A tryptophan sits on a helix at the heart of this site, with a glutamate next door, small hydrophobic residues further along the helix and a short strand beyond them. The target is a toxin from Vandammella animalimorsus, and the binder is a 126-residue nanobody.

Target sequence: MPVNYQLTNQAVADLASIWEYSANQWGIAQAERYVRLIDQACQALGAGRLQGQSAEAIRSGYHKYVIGQHLLFYRHQGSNPLLIVRILHQRMDAARHLE

Starting design: QVQLVESGGGLVQAGGSLRLSCAVSGRSFTLIPMGWFRQAPGKEREFVAGISWNKGTTYVADSAKGRFTISRDNAKNSVYLQMDSLKPEDTALYYCAARLPERLSSGTYRLGPPYWGQGTQVTVSS

Predicted starting complex, target first:
Amino acid sequence: MPVNYQLTNQAVADLASIWEYSANQWGIAQAERYVRLIDQACQALGAGRLQGQSAEAIRSGYHKYVIGQHLLFYRHQGSNPLLIVRILHQRMDAARHLE
Amino acid sequence: QVQLVESGGGLVQAGGSLRLSCAVSGRSFTLIPMGWFRQAPGKEREFVAGISWNKGTTYVADSAKGRFTISRDNAKNSVYLQMDSLKPEDTALYYCAARLPERLSSGTYRLGPPYWGQGTQVTVSS
């Protein structure tokens, strides 16, 4: 299957924590819907159907995109699929959590 | 091939205890988020307890707080649900579930679909 985006290890952990928190708060159906929404946004960013804003002030070459209550932080990898670096809650300090 | 296998269910009287186990085969679970869910007849599957991937933070549904404890044993690739003070309302099929990251040749990951075990029956009689 074609892959429009890839995840760092930390982004995988971010997404898994989002699913578990959402499942605890709103149930399985809502948690799966939210994770699917995030996945769809990542695919659209990787395919060029969506475009985030520059996050250069935080880290050179990074971009951000708002989805639900979270920010997708990503960067391009030349010919490789787009890399999702972190998925952080909007209230978090991104500079302290980006590597 | 990753598999989740639940065990430890059974018939117990109200007020009793059971310990459920979920064994993960096929890879180390230190990178795997784990959670317990249950489904009673005629009801939707609901979250019971979970343990976060990176910090081991535990989450327990309000209906089970103070009675159920989730833990993990990395050496045995297992997650446990200790259920105390069981009530007839806890009667359900209990599933463990995880989303398992798939490592790509580049060293990055793809998030796979959720994996579910076959379930273990817990029946609490009055």

Every structure and binding outcome here was predicted by computer, and none was measured.

That tryptophan is target W19. In the starting model, binder framework residues F37, R45, F47 and W116 covered the patch it forms with A23, N24 and I28. CDR1 and CDR2 lay along the helix, while CDR3 made a salt bridge from R99 to target E32 and reached the target strand at Q6 and L7. Each variant was made from the best design so far, and only improvements were carried forward.

## Variant 1: T57K

The T57K complex was predicted to be less tight than the starting one. T57, in CDR2, had no steady contact with the target, and the lysine variant could not be placed reliably. The contacts do not explain this loss.

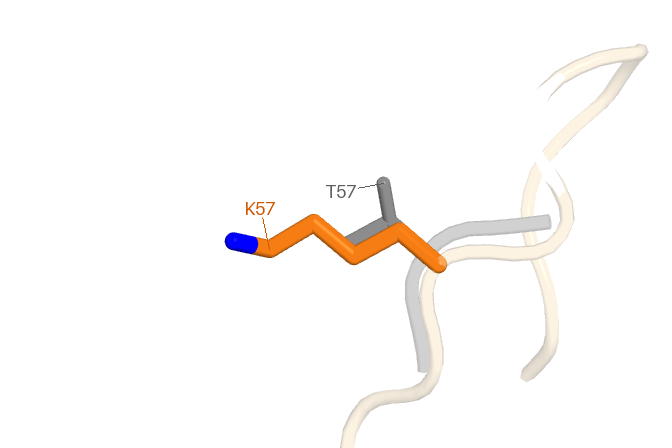
T57K laid onto the earlier pose, with the old side chain gray and the new one orange; target residues, blue in these close-ups, are too distant to appear here. Each close-up shows one of several predicted models, with close polar atoms joined by dashes; the text goes by what most predictions agree on, which may be fewer bonds.

## Variant 2: Y109E

By the model's reckoning, Y109E was a weaker binder than the start. In CDR3, Y109 had made a backbone-to-backbone hydrogen bond with target L7 and rested against N9 and V12. Glutamate gave no dependable pose, perhaps because a charge is poorly suited to the nonpolar surface of V12.

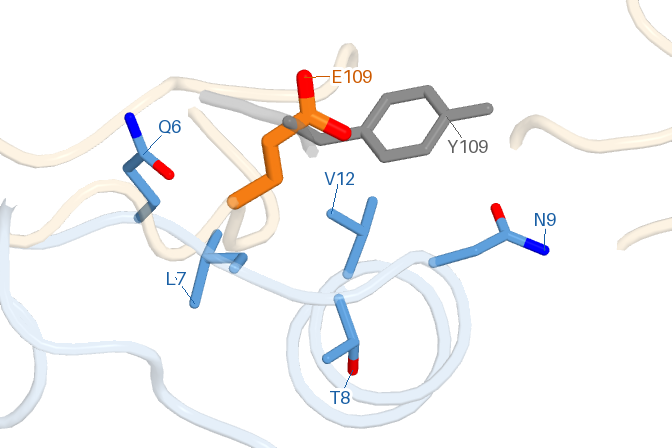
Y109E on the earlier pose, beside target L7, N9 and V12.

## Variant 3: T108S

With T108S, predicted affinity fell. This CDR3 threonine had hydrogen-bonded to target Q6 and packed against both Q6 and L83. Serine keeps the hydroxyl but lacks the methyl, so lost packing or a more flexible backbone could be responsible. The new pose was too uncertain to tell.

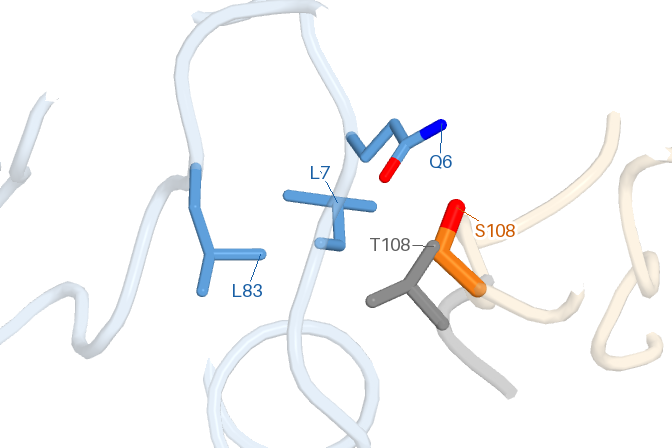
T108S on the earlier pose, with target Q6, L7 and L83.

## Variant 4: P114Y

Taken alone, P114Y was predicted to bind about as tightly as the start, so it was not kept. Proline at this CDR3 position only grazed target E32, and tyrosine did the same. The larger ring apparently found nothing more to hold.

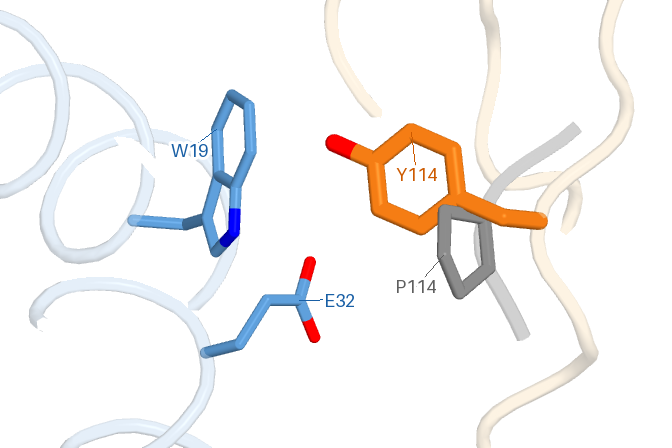
P114Y near target W19 and E32.

## Variant 5: S106I

In silico, the affinity of S106I declined relative to the start. S106 in CDR3 had only brushed target Q6, and the variant had no trustworthy placement. So light a contact explains little, although a bulky, branched residue might have altered the loop's shape.

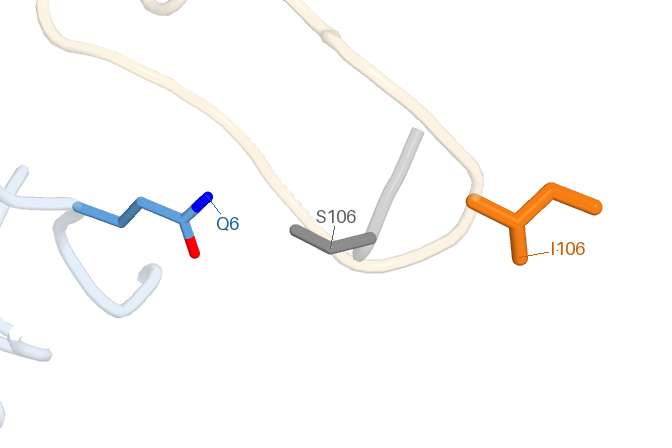
S106I on the earlier pose, next to target Q6.

## Variant 6: S52H

The binder bearing S52H was predicted to stick worse than the start. S52, in CDR2, sat just within reach of target S17 and E20. There may have been too little room for a histidine ring against the helix, but no reliable pose was available to confirm it.

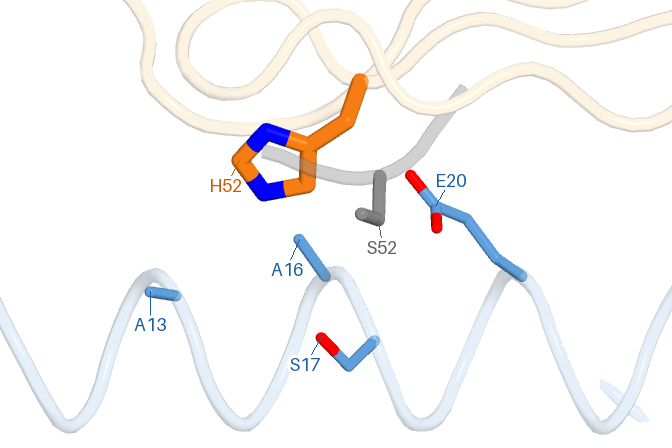
S52H facing target A13, A16, S17 and E20.

## Variant 7: Y109W

The modelled Y109W complex held together less tightly than the starting one. Tyrosine's backbone bond to target L7 and its packing against N9 and V12 gave way to an uncertain pose. Keeping an aromatic ring was not enough, and the indole may simply have been too large.

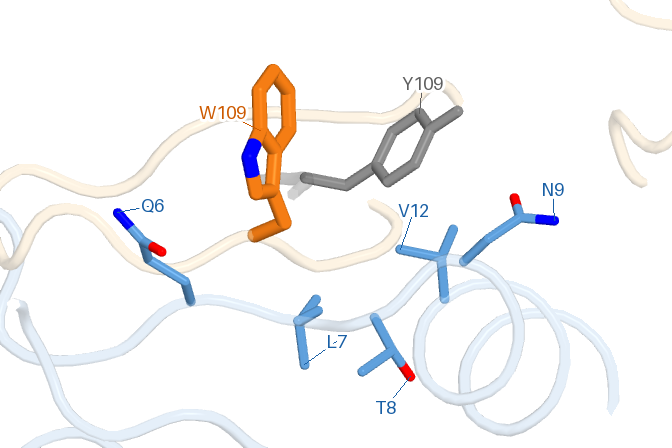
Y109W on the earlier pose, alongside target L7, N9 and V12.

## Variant 8: L104T

The model made L104T a weaker binder than the start. L104 in CDR3 had leaned on target Q6, whereas the threonine variant could not be positioned with confidence. A shorter, more polar side chain plausibly gave this part of the loop less support.

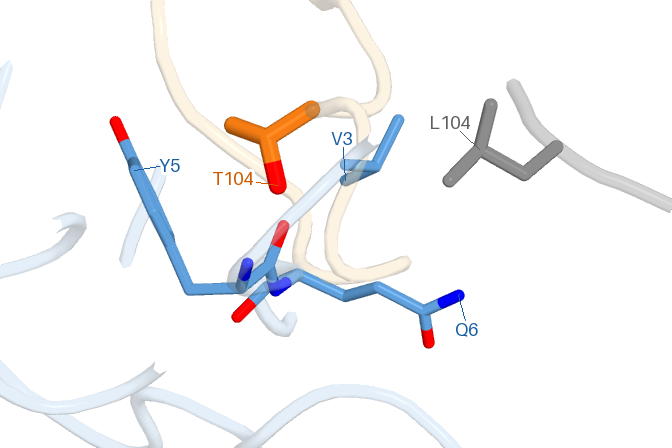
L104T on the earlier pose, with target V3, Y5 and Q6.

## Variant 9: L111V

With L111V, computed affinity dropped. Binder L111, in CDR3, had made a hydrophobic contact with target L15, and no convincing pose emerged with valine. Valine is also nonpolar but one carbon shorter, which suggests that reach mattered here.

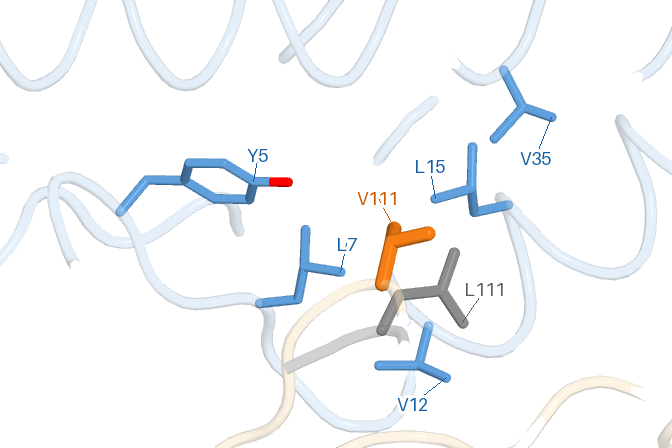
L111V among target L7, V12, L15 and V35.

## Variant 10: L104N

On its own, L104N was expected to bind less tightly than the start. It again removed the leucine that lay against target Q6, and again left the pose unresolved. Both polar replacements fared worse, consistent with the starting loop relying on nonpolar bulk here.

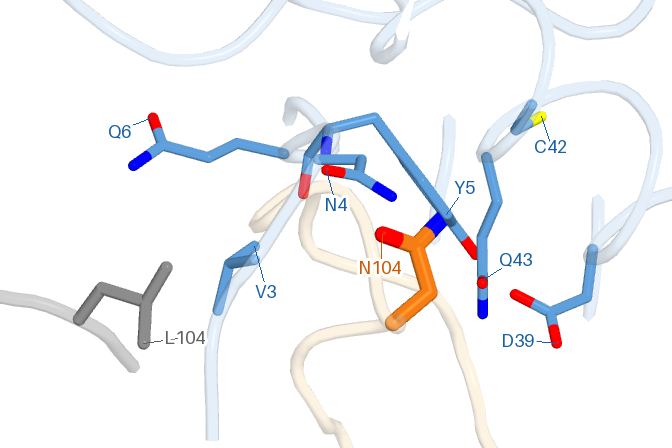
L104N on the earlier pose, near target Y5, Q6, D39 and Q43.

## Variant 11: M34P

In silico, the affinity of M34P improved over the start, making it the best design so far. M34 in CDR1 had hydrogen-bonded through its backbone to target E20. Proline, which has no backbone NH, only skimmed E20, but neighbouring binder G35 made a backbone bond to it in this design.

Binder L31 gained packing against target A13, and I32 against A13 and A16. Meanwhile, binder P33, F47 and L104 lost their packing against target A16, A23 and Q6, respectively. Proline restricts the backbone, so it may have set CDR1 in a shape that better fitted the helix's small alanines.

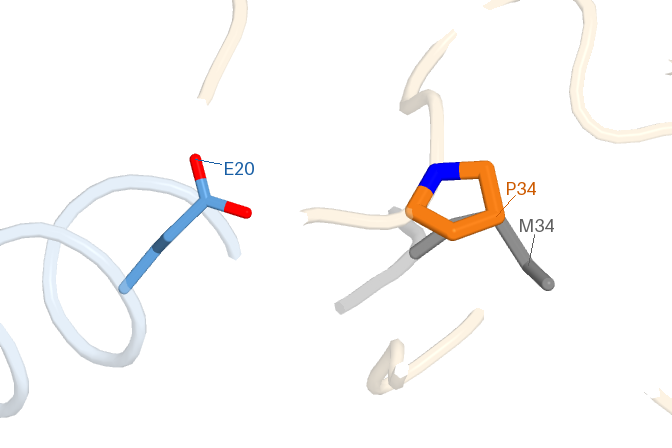
M34P beside target E20.

## Variant 12: P33A

The binder bearing P33A was predicted to stick worse than the M34P design. P33 in CDR1 had by now only a glancing contact with target E20, and alanine merely brushed A16, W19 and E20. The pose shifted, however. Binder L31 and I32 came off target A13, and G35 lost its bond to E20. New contacts from binder L104 and T108 around target Q6 and L83 did not compensate, suggesting that this proline helped to position CDR1.

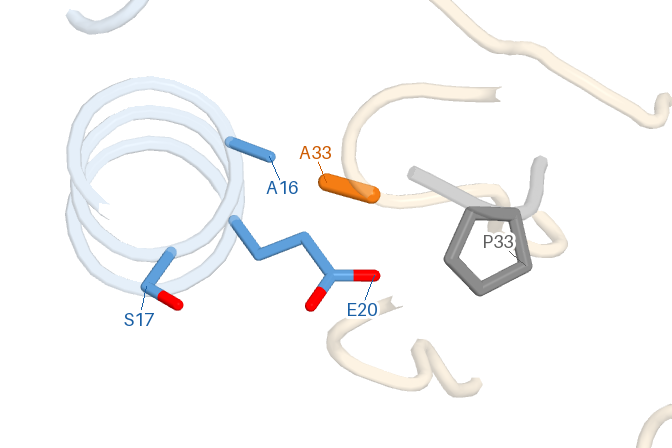
P33A with target A16, S17 and E20, the old binder laid onto the new pose.

## Variant 13: P101F

The P101F complex was computed to be about as tight as that of the M34P design, and the change was not kept. P101 in CDR3 had packed against target V12, and phenylalanine also reached L7 and L15. As the pose shifted, binder L104 and T108 engaged target Q6, and L111 met D39. CDR1, though, lost its packing against target A13 and its backbone bond to E20. The gains and losses seemed to cancel.

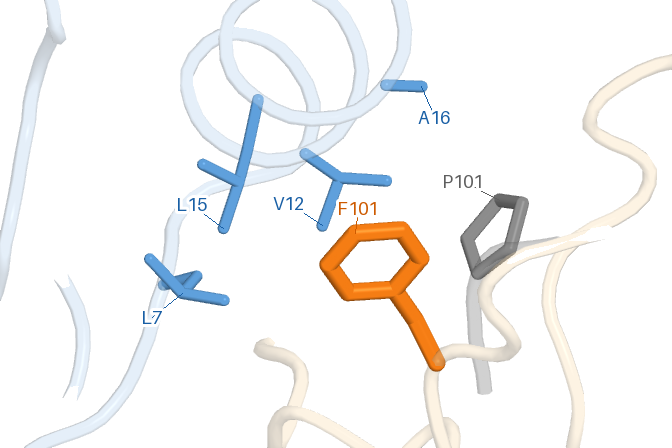
P101F with target L7, V12, L15 and A16.

## Variant 14: Y109V

By the model's reckoning, Y109V was a stronger binder than the best design so far, and it was carried forward with M34P. In the M34P design, Y109 had only grazed target Q6, L7 and V12. Valine made the backbone-to-backbone hydrogen bond with L7, while binder T108 settled against target V3 and R110 against Y5. Compact, beta-branched valine favors an extended backbone, which probably helped CDR3 lie along the target strand.

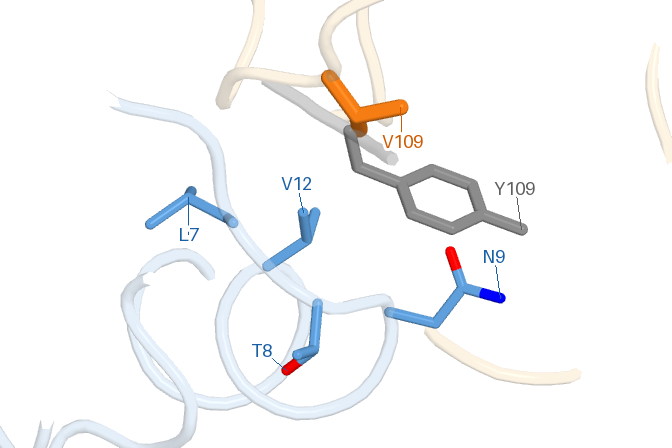
Y109V next to target L7, T8, N9 and V12.

## Variant 15: I32Y

With I32Y, predicted affinity rose, and the change joined M34P+Y109V. I32 in CDR1 had covered target V12, A13 and A16. Tyrosine kept V12 and A13 and added a hydrogen bond to the backbone of target N9. A ring that packs while also offering a polar anchor apparently outweighed the loss of the A16 contact and of binder L31's packing against A13.

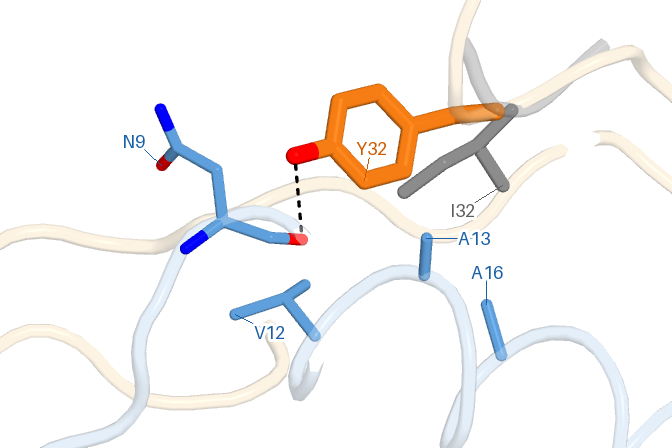
I32Y against target N9, V12, A13 and A16.

## Variant 16: P101F

Added alone to M34P+Y109V+I32Y, P101F was predicted to make binding far weaker. As before, the ring extended the contact from target V12 to L7 and L15, and binder L111 gained packing, now against target V35 and D39. But binder Y32 lost its bond to target N9, V109 lost its backbone bond to L7, and W53 left Q10.

The same change had been neutral earlier. The likely difference is that its bulk now disrupted hydrogen bonds that the earlier design had not made.

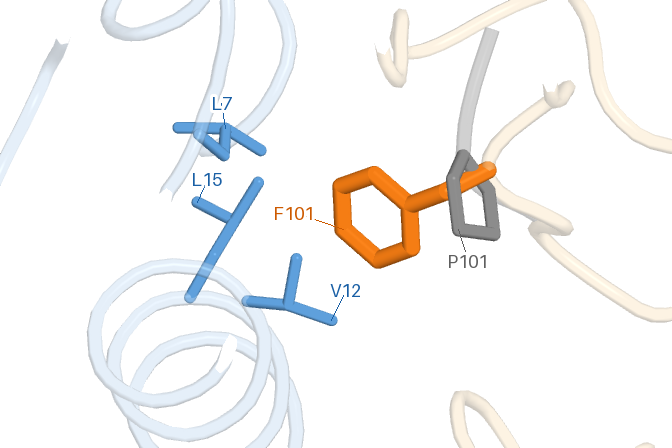
P101F with target L7, V12 and L15, the old binder laid onto the new pose.

## Variant 17: P114N

In silico, the affinity of P114N declined sharply relative to the best design so far. Binder P114 now rested against target W19, and the asparagine variant had no reliable pose. Proline rings stack well on aromatic side chains, and a flexible, polar residue probably could not stand in. Tyrosine had been tolerated here, but it also has a ring and was tried before this contact formed.

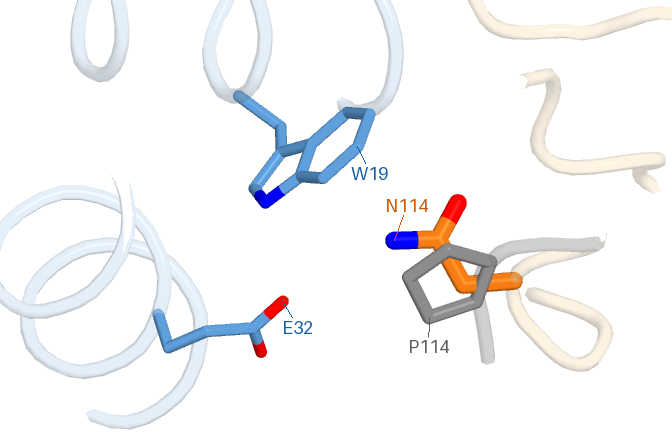
P114N on the earlier pose, near target W19 and E32.

## Variant 18: V109Y

The binder bearing V109Y was predicted to stick far worse than the best design so far. The restored tyrosine kept the backbone bond to target L7 and packed against N9 and V12, and binder T108 gained a hydrogen bond to Q6. However, binder R110 lost its salt bridge with target D39, T108 left V3, and Y59 lost its hydrogen bond to E20.

The L7 bond alone therefore cannot explain valine's advantage. More likely, the smaller side chain let the rest of the interface seat properly.

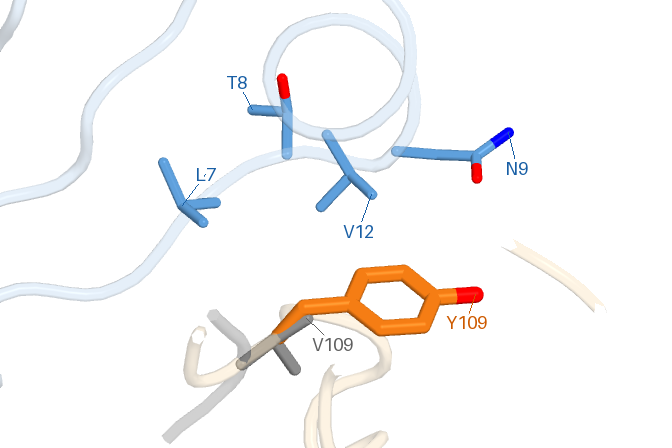
V109Y beside target L7, T8, N9 and V12.

## What this target wants

The best design overall was I32Y+M34P+Y109V, predicted to bind far better than the start, with a confidently modelled interface.

Final design: QVQLVESGGGLVQAGGSLRLSCAVSGRSFTLYPPGWFRQAPGKEREFVAGISWNKGTTYVADSAKGRFTISRDNAKNSVYLQMDSLKPEDTALYYCAARLPERLSSGTVRLGPPYWGQGTQVTVSS

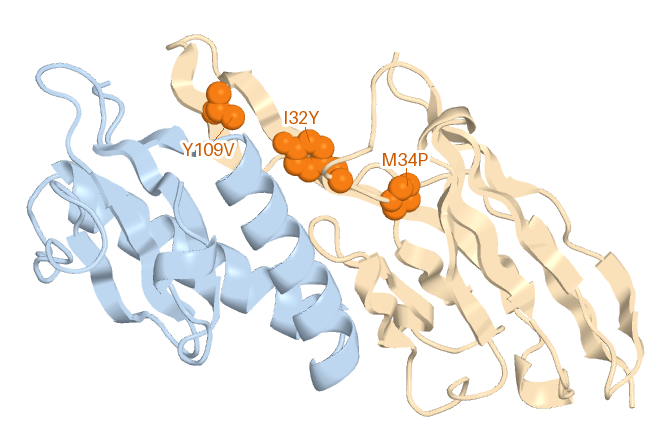
The whole final complex, with the target pale blue, the binder pale orange and the side chains of I32Y+M34P+Y109V as orange spheres.

The predictions favor a binder that holds both helix and strand. Around target W19, they favor rings and long side chains, supplied by binder F37, P114, W116 and R99, with R99 also pairing with target E32. Target E20 takes hydrogen bonds from binder Y59 and the G35 backbone. Further along, tyrosine at binder 32 covers target V12 and A13 and bonds to the N9 backbone, probably helped by prolines at 33 and 34.

At the strand, they favor a compact valine at binder 109, its backbone paired with target L7. Beside it, T108 meets target V3, R110 meets Y5 and D39, and a full-length leucine at 111 reaches L15.

They disfavor large aromatics or glutamate at binder 109, phenylalanine at 101 once the nearby hydrogen bonds have formed, and asparagine at 114. The changes at 52, 57, 104, 106, 108 and 111 also lowered predicted affinity, though they were tried only on the starting design. Extra contacts at a changed residue were a poor guide by themselves, so judge each change by what happens across the whole interface.